# Designing a nanobody against an Hpt domain-containing protein

The target is an Hpt domain-containing protein from Sunxiuqinia elliptica.

Target sequence: MSNKKNITSYSLKTVRAFAQDDEQSLRLILQSFVSSSQENLQRLKHDLKEGDSDELAELAHKMLAMFRQLEADEIVQLLKQLEEKNTPFEQREARAQQVIPLIEQLLQEIKTSYQLH

Starting nanobody, numbered sequentially along the chain: QVQLQESGGGLVQAGGSLRLSCAASGRTSSLYAMGWFRQAPGKEREFVAAVDLRDGSTYYADSVKGRFTISRDNAKNTVFLQMNSLKPEDTAVYYCAGKENNALLTSPFFYSYWGKGTQVTVSS

The predicted pose of the binder on its target:
């Protein structure tokens, strides 16, 4: 058997509820989510490379709410582990290396599905 | 983590003014923006105004531009909404909200912290 799934599970049910069945509103919310998350990924990679342990944890905390709203449980669990400042940086570095490609793939899926930039 | 407390609501006649306050406490350094939303009976919560806490930029719903002013007192982690030329259609519960992300300021979807609300009633 092969595992063909390349991205984490997520749901747009909550986002669609906030858009109130209006496709223009849905696209605006999703575009903002994508843009914000792309910027946060750049910052995450920077903090990781520079070894900025407190900044890494603070950024993970800030990202958590949006991915909870998307029910992206695997991403949420990894971000929670990054947020924990009492965990050695090397362990959080490993979790960051796991979460970054998951977020990138999720963002690419949303961008493709809704033709966002 | 962040607690928000509104004050300043009440009853006012059309054409009058009110000033709402929102005090933030707790982990306030994590906040990217604070704003005001309102909800009239039977309606969805709608955006009123927001301030970006990093650069002080302000944003307003079209329905309140020119009448409402959002401002802040960074020394006390407090945001204000000065409401002038009030109309009966401004009647609503007004909520203070806070967000920790750099996403769209006008959607409640991106706000994680909410006050309990303060009633504003504008009589004819």
């Amino acid at each position: 058997m092969s595992n063909k799934k390349n991205i984490t599970s997520y749901s747009l049910k909550t986002v669609r509820a906030f858009a109130q069945d209006d496709e223009q509103s849905l696209r605006l919310i999703l575009q903002s989510f994508v843009s914000s998350s792309q910027e946060n990924l750049q910052r995450l990679k920077h903090d990781l490379k520079e070894g900025d342990s407190d900044e890494l944890a603070e950024l993970a905390h800030k990202m958590l709410a949006m991915f909870r709203q998307l029910e992206a449980d695997e991403i949420v669990q990894l971000l929670k582990q990054l947020e924990e400042k009492n965990t050695p940086f090397e362990q959080r570095e490993a979790r960051a290396q796991q979460v970054i490609p998951l977020i990138e793939q999720l963002l690419q899926e949303i961008k493709t599905s809704y033709q966002l930039h | 983590q962040v607690q928000l407390q509104e004050s300043g609501g009440g009853l006012v006649q059309a054409g009058g003014s009110l000033r709402l306050s929102c005090a933030a406490s707790g982990r306030t350094s994590s906040l990217y923006a604070m704003g005001w939303f309102r909800q009239a009976p039977g309606k969805e919560r709608e955006f009123v105004a927001a301030v970006d806490l990093r650069d002080g930029s302000t944003y307003y719903a079209d329905s309140v531009k020119g009448r409402f002013t959002i401002s802040r007192d960074n020394a006390k982690n407090t945001v204000f909404l000065q409401m002038n030329s009030l109309k009966p259609e401004d009647t609503a519960v007004y909520y203070c909200a806070g967000k920790e992300n750099n996403a769209l300021l006008t959607s409640p979807f991106f706000y994680s912290y909410w006050g309990k609300g303060t009633q504003v009633t504008v009589s004819s």

All structures and changes in binding described here are computed predictions, not measurements.

## CDR3, CDR1 and the target's helices

What do E100S and F109L do together? In the binder's CDR3, E100 hydrogen-bonds to target H61 and rests against K62, while F109 nestles among target T14, V15, F18, I29 and Q69. The mutant is predicted to bind far more weakly than the start, and no reliable bound arrangement emerges. Serine may be too short to reach H61, or leucine too small to replace the ring.

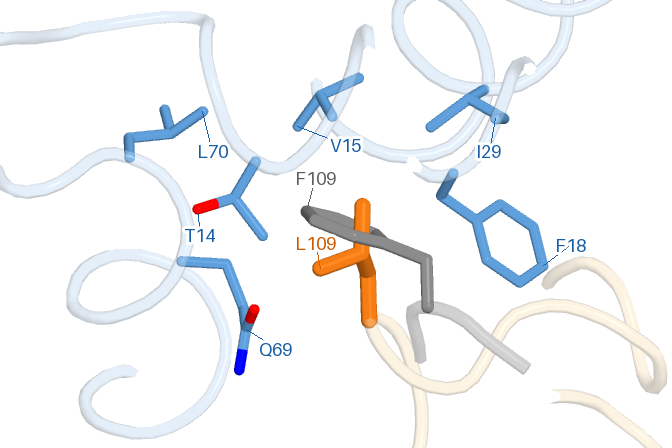
F109L beside target V15, F18, I29 and Q69, with the old side chain gray, the new one orange and target residues blue. In every panel, a dashed line is a polar contact in that particular model; the discussion ignores those that don't recur across predictions.

How does the starting design respond to S30P, L104E and S107N? Binder S30 grazes target E58 and K62, binder S107 grazes target F18 and I29, and the backbone of binder L104 hydrogen-bonds to target S32. The modelled interaction gets much weaker, leaving no trustworthy contacts to inspect. Proline could distort CDR1, or glutamate could bring charge too near a nonpolar surface.

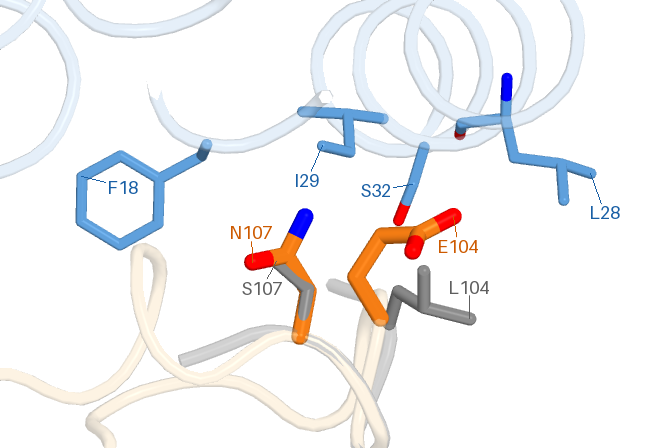
L104E and S107N overlaid on the earlier pose, near target F18, L28, I29 and S32.

What about R27M with S112P? In CDR1, R27 forms a salt bridge with target E58 and both hydrogen-bonds to and lies against H61; binder S112 just reaches target A65. The pair is computed to be highly unfavorable, and the binder's placement becomes uncertain. Methionine cannot keep the salt bridge, though proline may also strain CDR3.

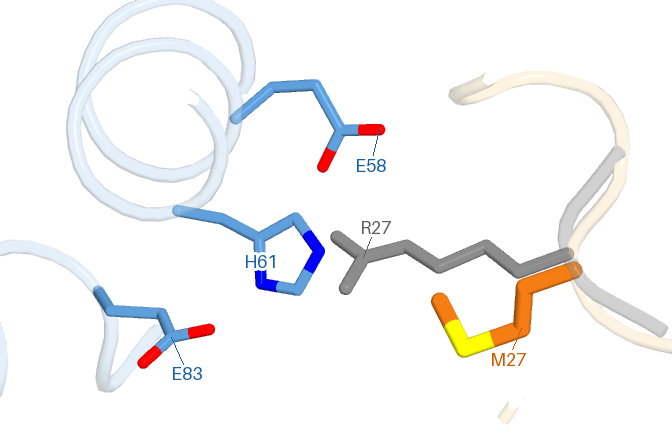
R27M overlaid on the earlier pose, near target E58, H61 and E83.

What follows from D52N, K99D and A103G? Binder D52 in CDR2 and K99 in CDR3 make no lasting target contact, and A103 only brushes target S32 and S36. This mutant is predicted to bind more weakly. Binder L104 gains contact with target I29, as does binder Y113 with target H61, but binder N102 loses its hydrogen bond to target E39 and binder F109 leaves I29. The altered charges may shift the loop indirectly.

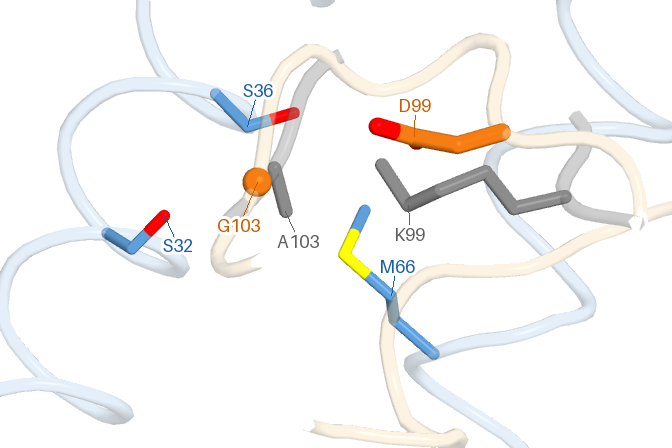
A103G and K99D, with target S32, S36 and M66.

How do R27L and E100Q fare? Both original binder residues hydrogen-bond to target H61, and R27 also pairs with target E58. The modelled interaction becomes far weaker, so the start remains the best design so far. L27 has no stable contact, and Q100 merely skims target H61 and K62. This polar patch seems to favor a charged partner at one or both positions.

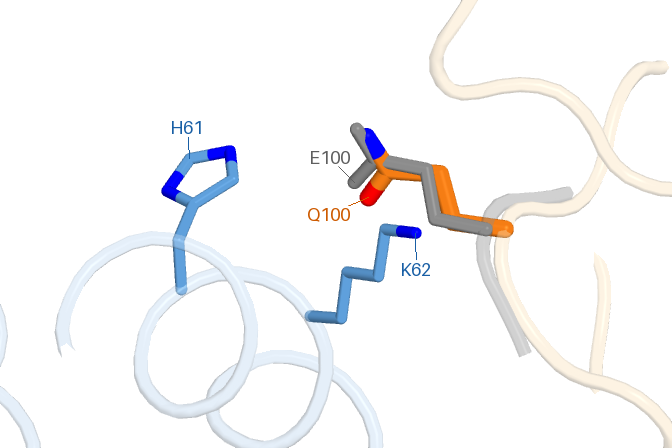
E100Q beside target H61 and K62.

## The surface around target F33 and M66

What happens with N101F and S112T? In CDR3, N101 lies against target M66, and S112 lightly meets target A65. The mutant is predicted to bind more tightly and becomes the best design so far, carrying both swaps forward. F101 contacts target N40, K62, M63 and M66, while T112 still only brushes A65. A ring covering nonpolar methionines is a plausible reason, though neither swap is tested alone.

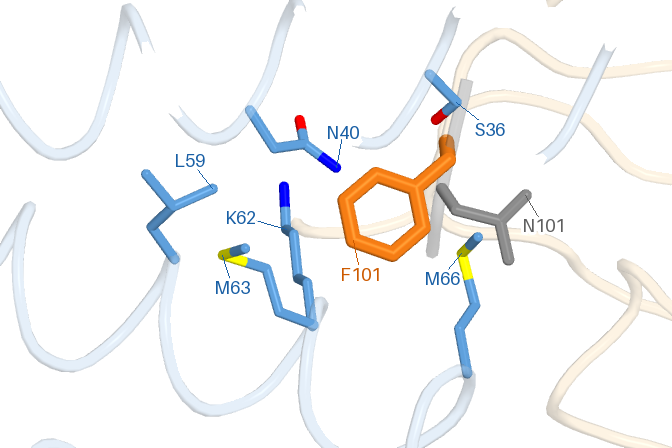
N101F among target N40, K62, M63 and M66.

On this background, what do R27I, S107Y and F110I do? Binder R27 pairs with target E58, binder S107 skims target I29, and binder F110 presses against target I29, S32, F33 and M66. The combination is computed to be strongly unfavorable, with no dependable docking. Losing the salt bridge or the broad ring could explain this, as could crowding by tyrosine.

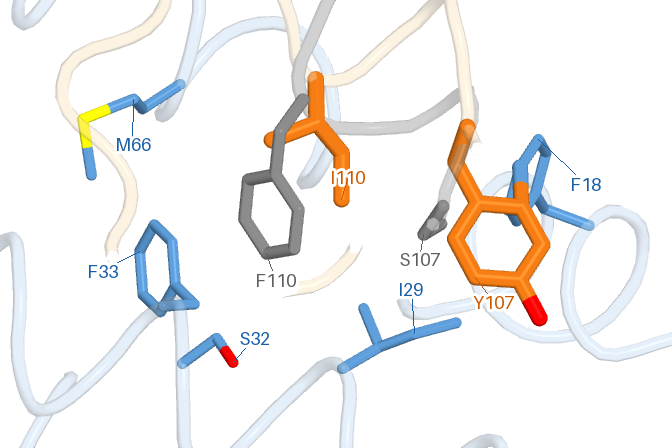
S107Y and F110I near target F18, I29, F33 and M66.

What is the effect of K99A, A103G and Y113N? Within CDR3, K99 has no regular target partner, A103 grazes target S32 and S36, and Y113 grazes target H61. The modelled interaction gets stronger, and all three swaps join the best design so far. A99 and N113 make no lasting contact, and G103 keeps its light touch. Binder F109 gains target M66, while binder E100 and F101 lose their packing with target K62 and M63, respectively.

These contacts do not clearly explain the gain; the loop may simply settle differently. A103G also appears alongside D52N and K99D in an unfavorable mutant, so it does not guarantee improvement.

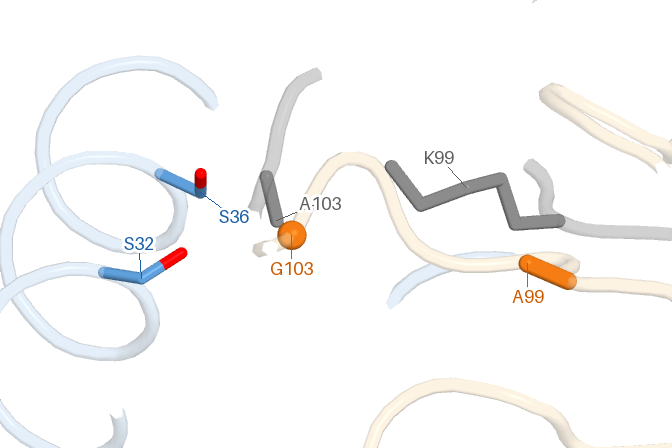
A103G and K99A, with target S32 and S36.

How does this design take F101L and N102L? Binder F101 now rests on target F33, S36 and M66, while binder N102 hydrogen-bonds to target N40 and, through its backbone, S36. Predicted binding is much weaker, and the complex has no convincing arrangement. Leucine at 102 cannot form side-chain hydrogen bonds, which may matter against this polar stretch of helix.

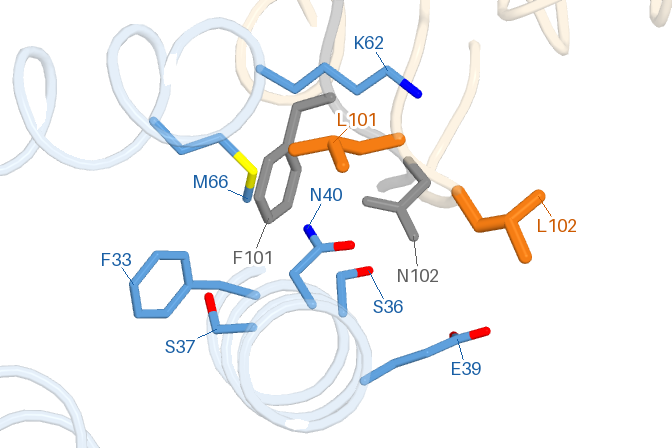
F101L and N102L near target F33, S36, N40 and M66.

## CDR1 at target R43 and CDR3 along the nonpolar patch

What comes of Y32G, S107R and F110Q? Binder Y32 hydrogen-bonds to target R43 and leans on K62. In CDR3, S107 brushes target I29, and F110 covers target I29, S32, F33 and M66. The swaps are computed to be very unfavorable, and the binder cannot be placed reliably. Removing two rings while bringing polar groups to a greasy surface probably costs packing.

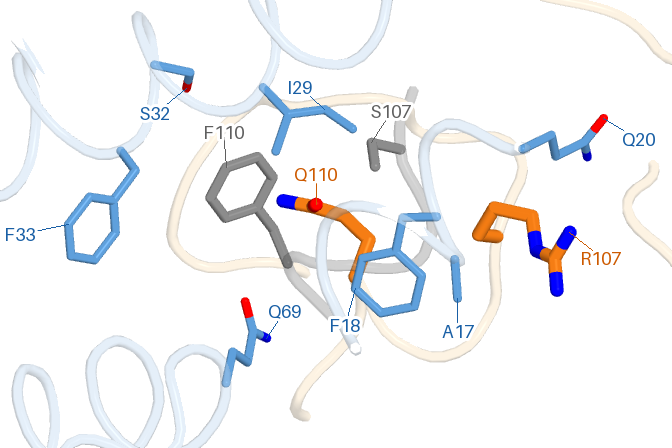
F110Q and S107R near target F18, I29, S32 and F33.

What if the swaps are Y32W, F109L and T112N? Binder Y32 meets target R43 and K62, and binder T112 skims target A65 and M66. Binder F109 sits among target V15, F18, I29, M66 and Q69. The modelled interaction weakens greatly, with no clear bound position. Both mutants containing F109L fare poorly, which suggests that the ring matters, although other swaps accompany it each time.

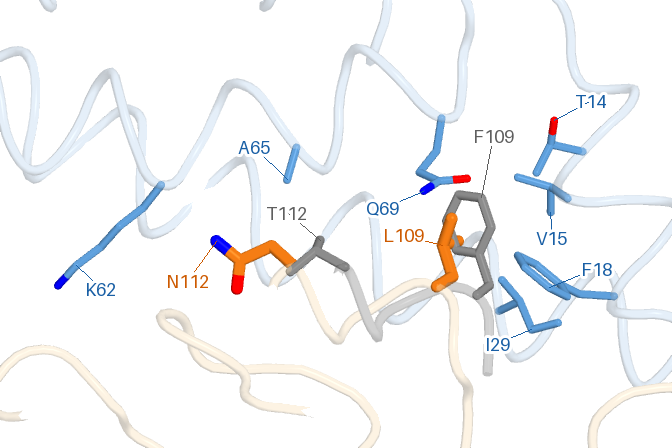
F109L and T112N near target V15, F18, A65 and Q69.

Where do Y32R, E100R and F101S lead? Binder Y32 and E100 hydrogen-bond to target R43 and H61, respectively, and binder F101 covers target F33, S36 and M66. The mutant is predicted to bind far more weakly, and its contacts cannot be assigned. The arginines may be repelled by target R43 and K62, while serine offers little packing surface.

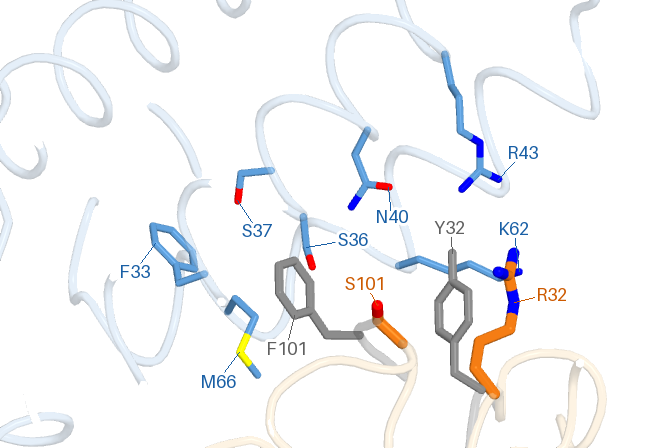
F101S and Y32R overlaid on the earlier pose, near target F33, R43, K62 and M66.

How do F101Y, L104G and Y111D compare with the best design so far? In CDR3, F101 contacts target F33, S36 and M66, the L104 backbone bonds to target S32, and Y111 has no persistent target contact. The set is computed to be markedly unfavorable and yields no credible pose. Tyrosine's hydroxyl may be hard to bury, or glycine and aspartate may unsettle the loop.

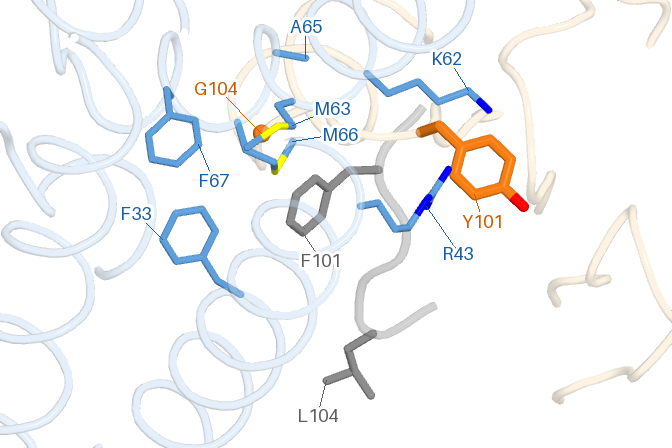
F101Y and L104G overlaid on the earlier pose, near target F33, K62, M63 and M66.

## Target E58 to K62 and the neighboring helix

What changes with R27T, S30N and T112L? Binder R27 forms salt bridges with target E58 and E83 and hydrogen-bonds to H61. Binder S30 grazes target E58, H61 and K62, and binder T112 grazes target A65 and M66. The modelled interaction gets weaker. L112 settles against A65, but T27 has no lasting contact, N30 only brushes E58, and binder E100 loses its bond to H61. The added packing apparently cannot repay the lost polar contacts.

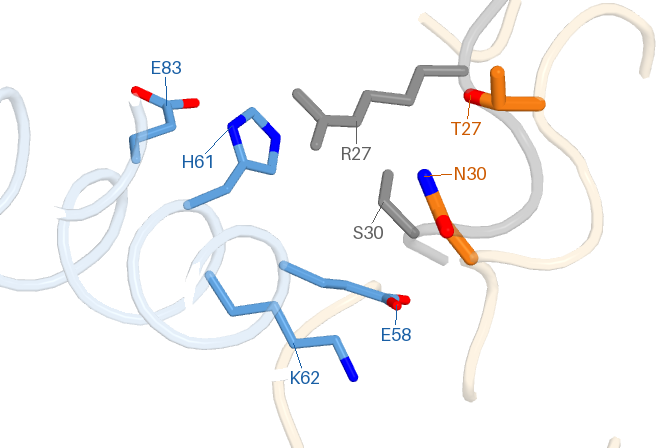
R27T and S30N near target E58, H61, K62 and E83.

And R27K with F101L? Binder R27 engages target E58, H61 and E83, while binder F101 lies on target F33, S36 and M66. Predicted binding is about unchanged, and the swaps are not kept. K27 retains the E58 salt bridge, and L101 fits against target N40, K62, M63 and M66. Binder Y32 and E100 lose their hydrogen bonds, while CDR3 gains packing elsewhere.

Preserving positive charge and nonpolar bulk seems sufficient here. That makes N102L the likelier problem in the earlier double-leucine mutant.

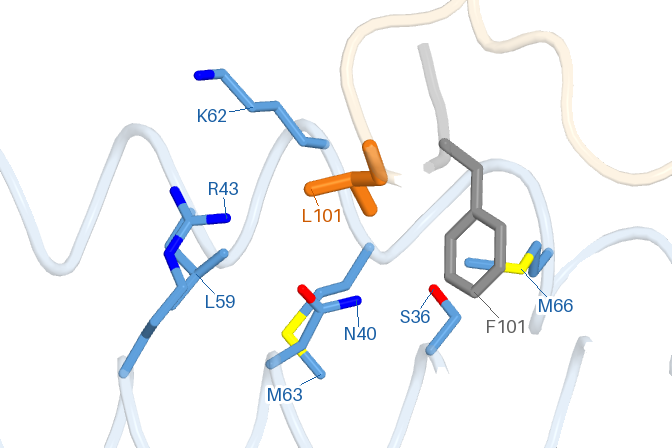
F101L among target N40, K62, M63 and M66.

What results from F101H and F110S? Both binder rings touch target F33 and M66, and F110 also reaches target I29 and S32. The mutant is predicted to bind much more weakly, without a well-defined complex. More polar side chains, one of them very small, probably cover this hydrophobic surface poorly.

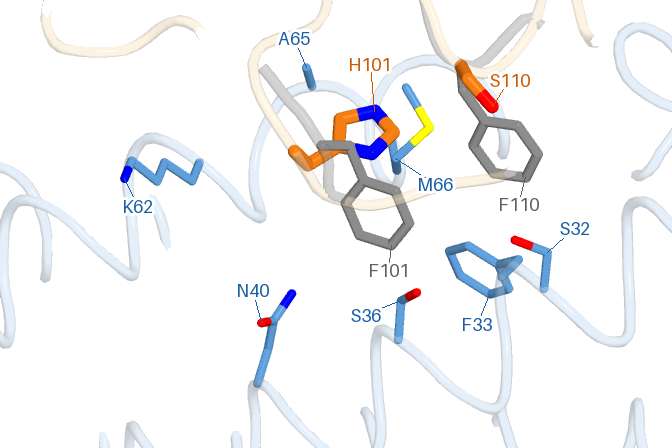
F101H and F110S overlaid on the earlier pose, near target S32, F33, S36 and M66.

What do Y32D and G103N bring? Binder Y32 bonds to target R43 and rests on K62, while binder G103 lightly meets target S32 and S36. The modelled interaction holds roughly level, so the best design so far stands. D32 forms a salt bridge with K62, and N103 hydrogen-bonds to target S32 and S36. Binder E100 trades target H61 for K62, and binder F101 trades target F33 and S36 for N40. Gains and losses appear to cancel.

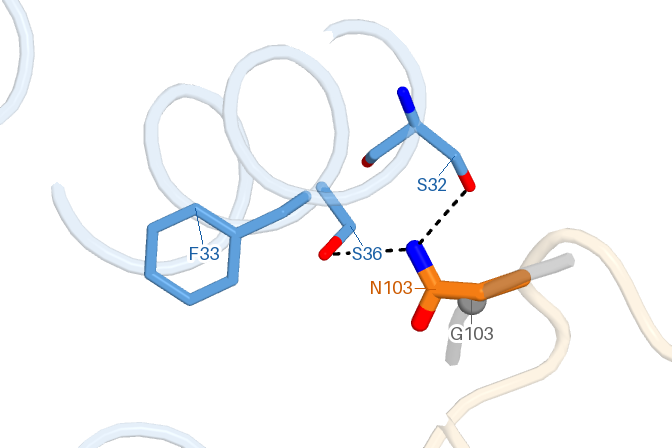
G103N beside target S32, F33 and S36.

## The whole interface

The best design overall carries K99A, N101F, A103G, S112T and Y113N. It is predicted to bind far more tightly than the start, with moderate confidence in the modelled interface.

Final sequence: QVQLQESGGGLVQAGGSLRLSCAASGRTSSLYAMGWFRQAPGKEREFVAAVDLRDGSTYYADSVKGRFTISRDNAKNTVFLQMNSLKPEDTAVYYCAGAEFNGLLTSPFFYTNWGKGTQVTVSS

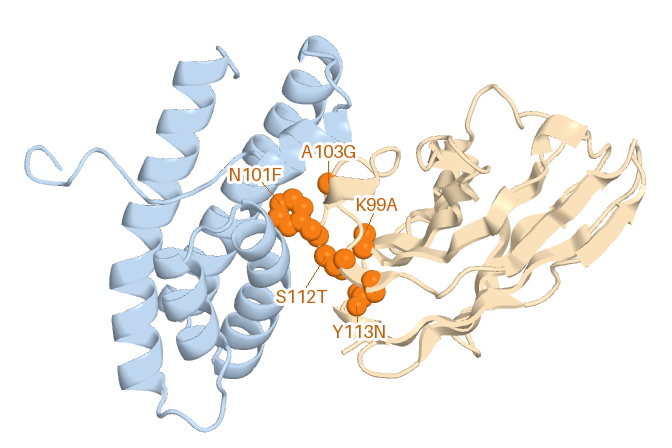
The final complex, with the target pale blue, the binder pale orange and side chains that differ from the start as orange spheres.

The predictions favor a hydrophobic CDR3 core. Binder F109 and F110 cover the patch formed by target V15, F18, I29, F33 and M66, with binder P108 resting on F18. Binder position 101 suits a bulky nonpolar side chain: phenylalanine, or leucine when tested with R27K.

Around that core, they favor a positive charge at binder 27 facing target E58, binder E100 near target H61 and K62, and binder N102 bonding to target S36 and N40. Binder positions 32 and 103 allow some latitude, accepting aspartate and asparagine together.

The modelled results argue against uncharged residues at binder 27, smaller or polar replacements for F109 and F110, new positive charges beside target R43 and K62, and prolines at binder 30 or 112. Because every mutant combines swaps, each of these preferences remains an inference.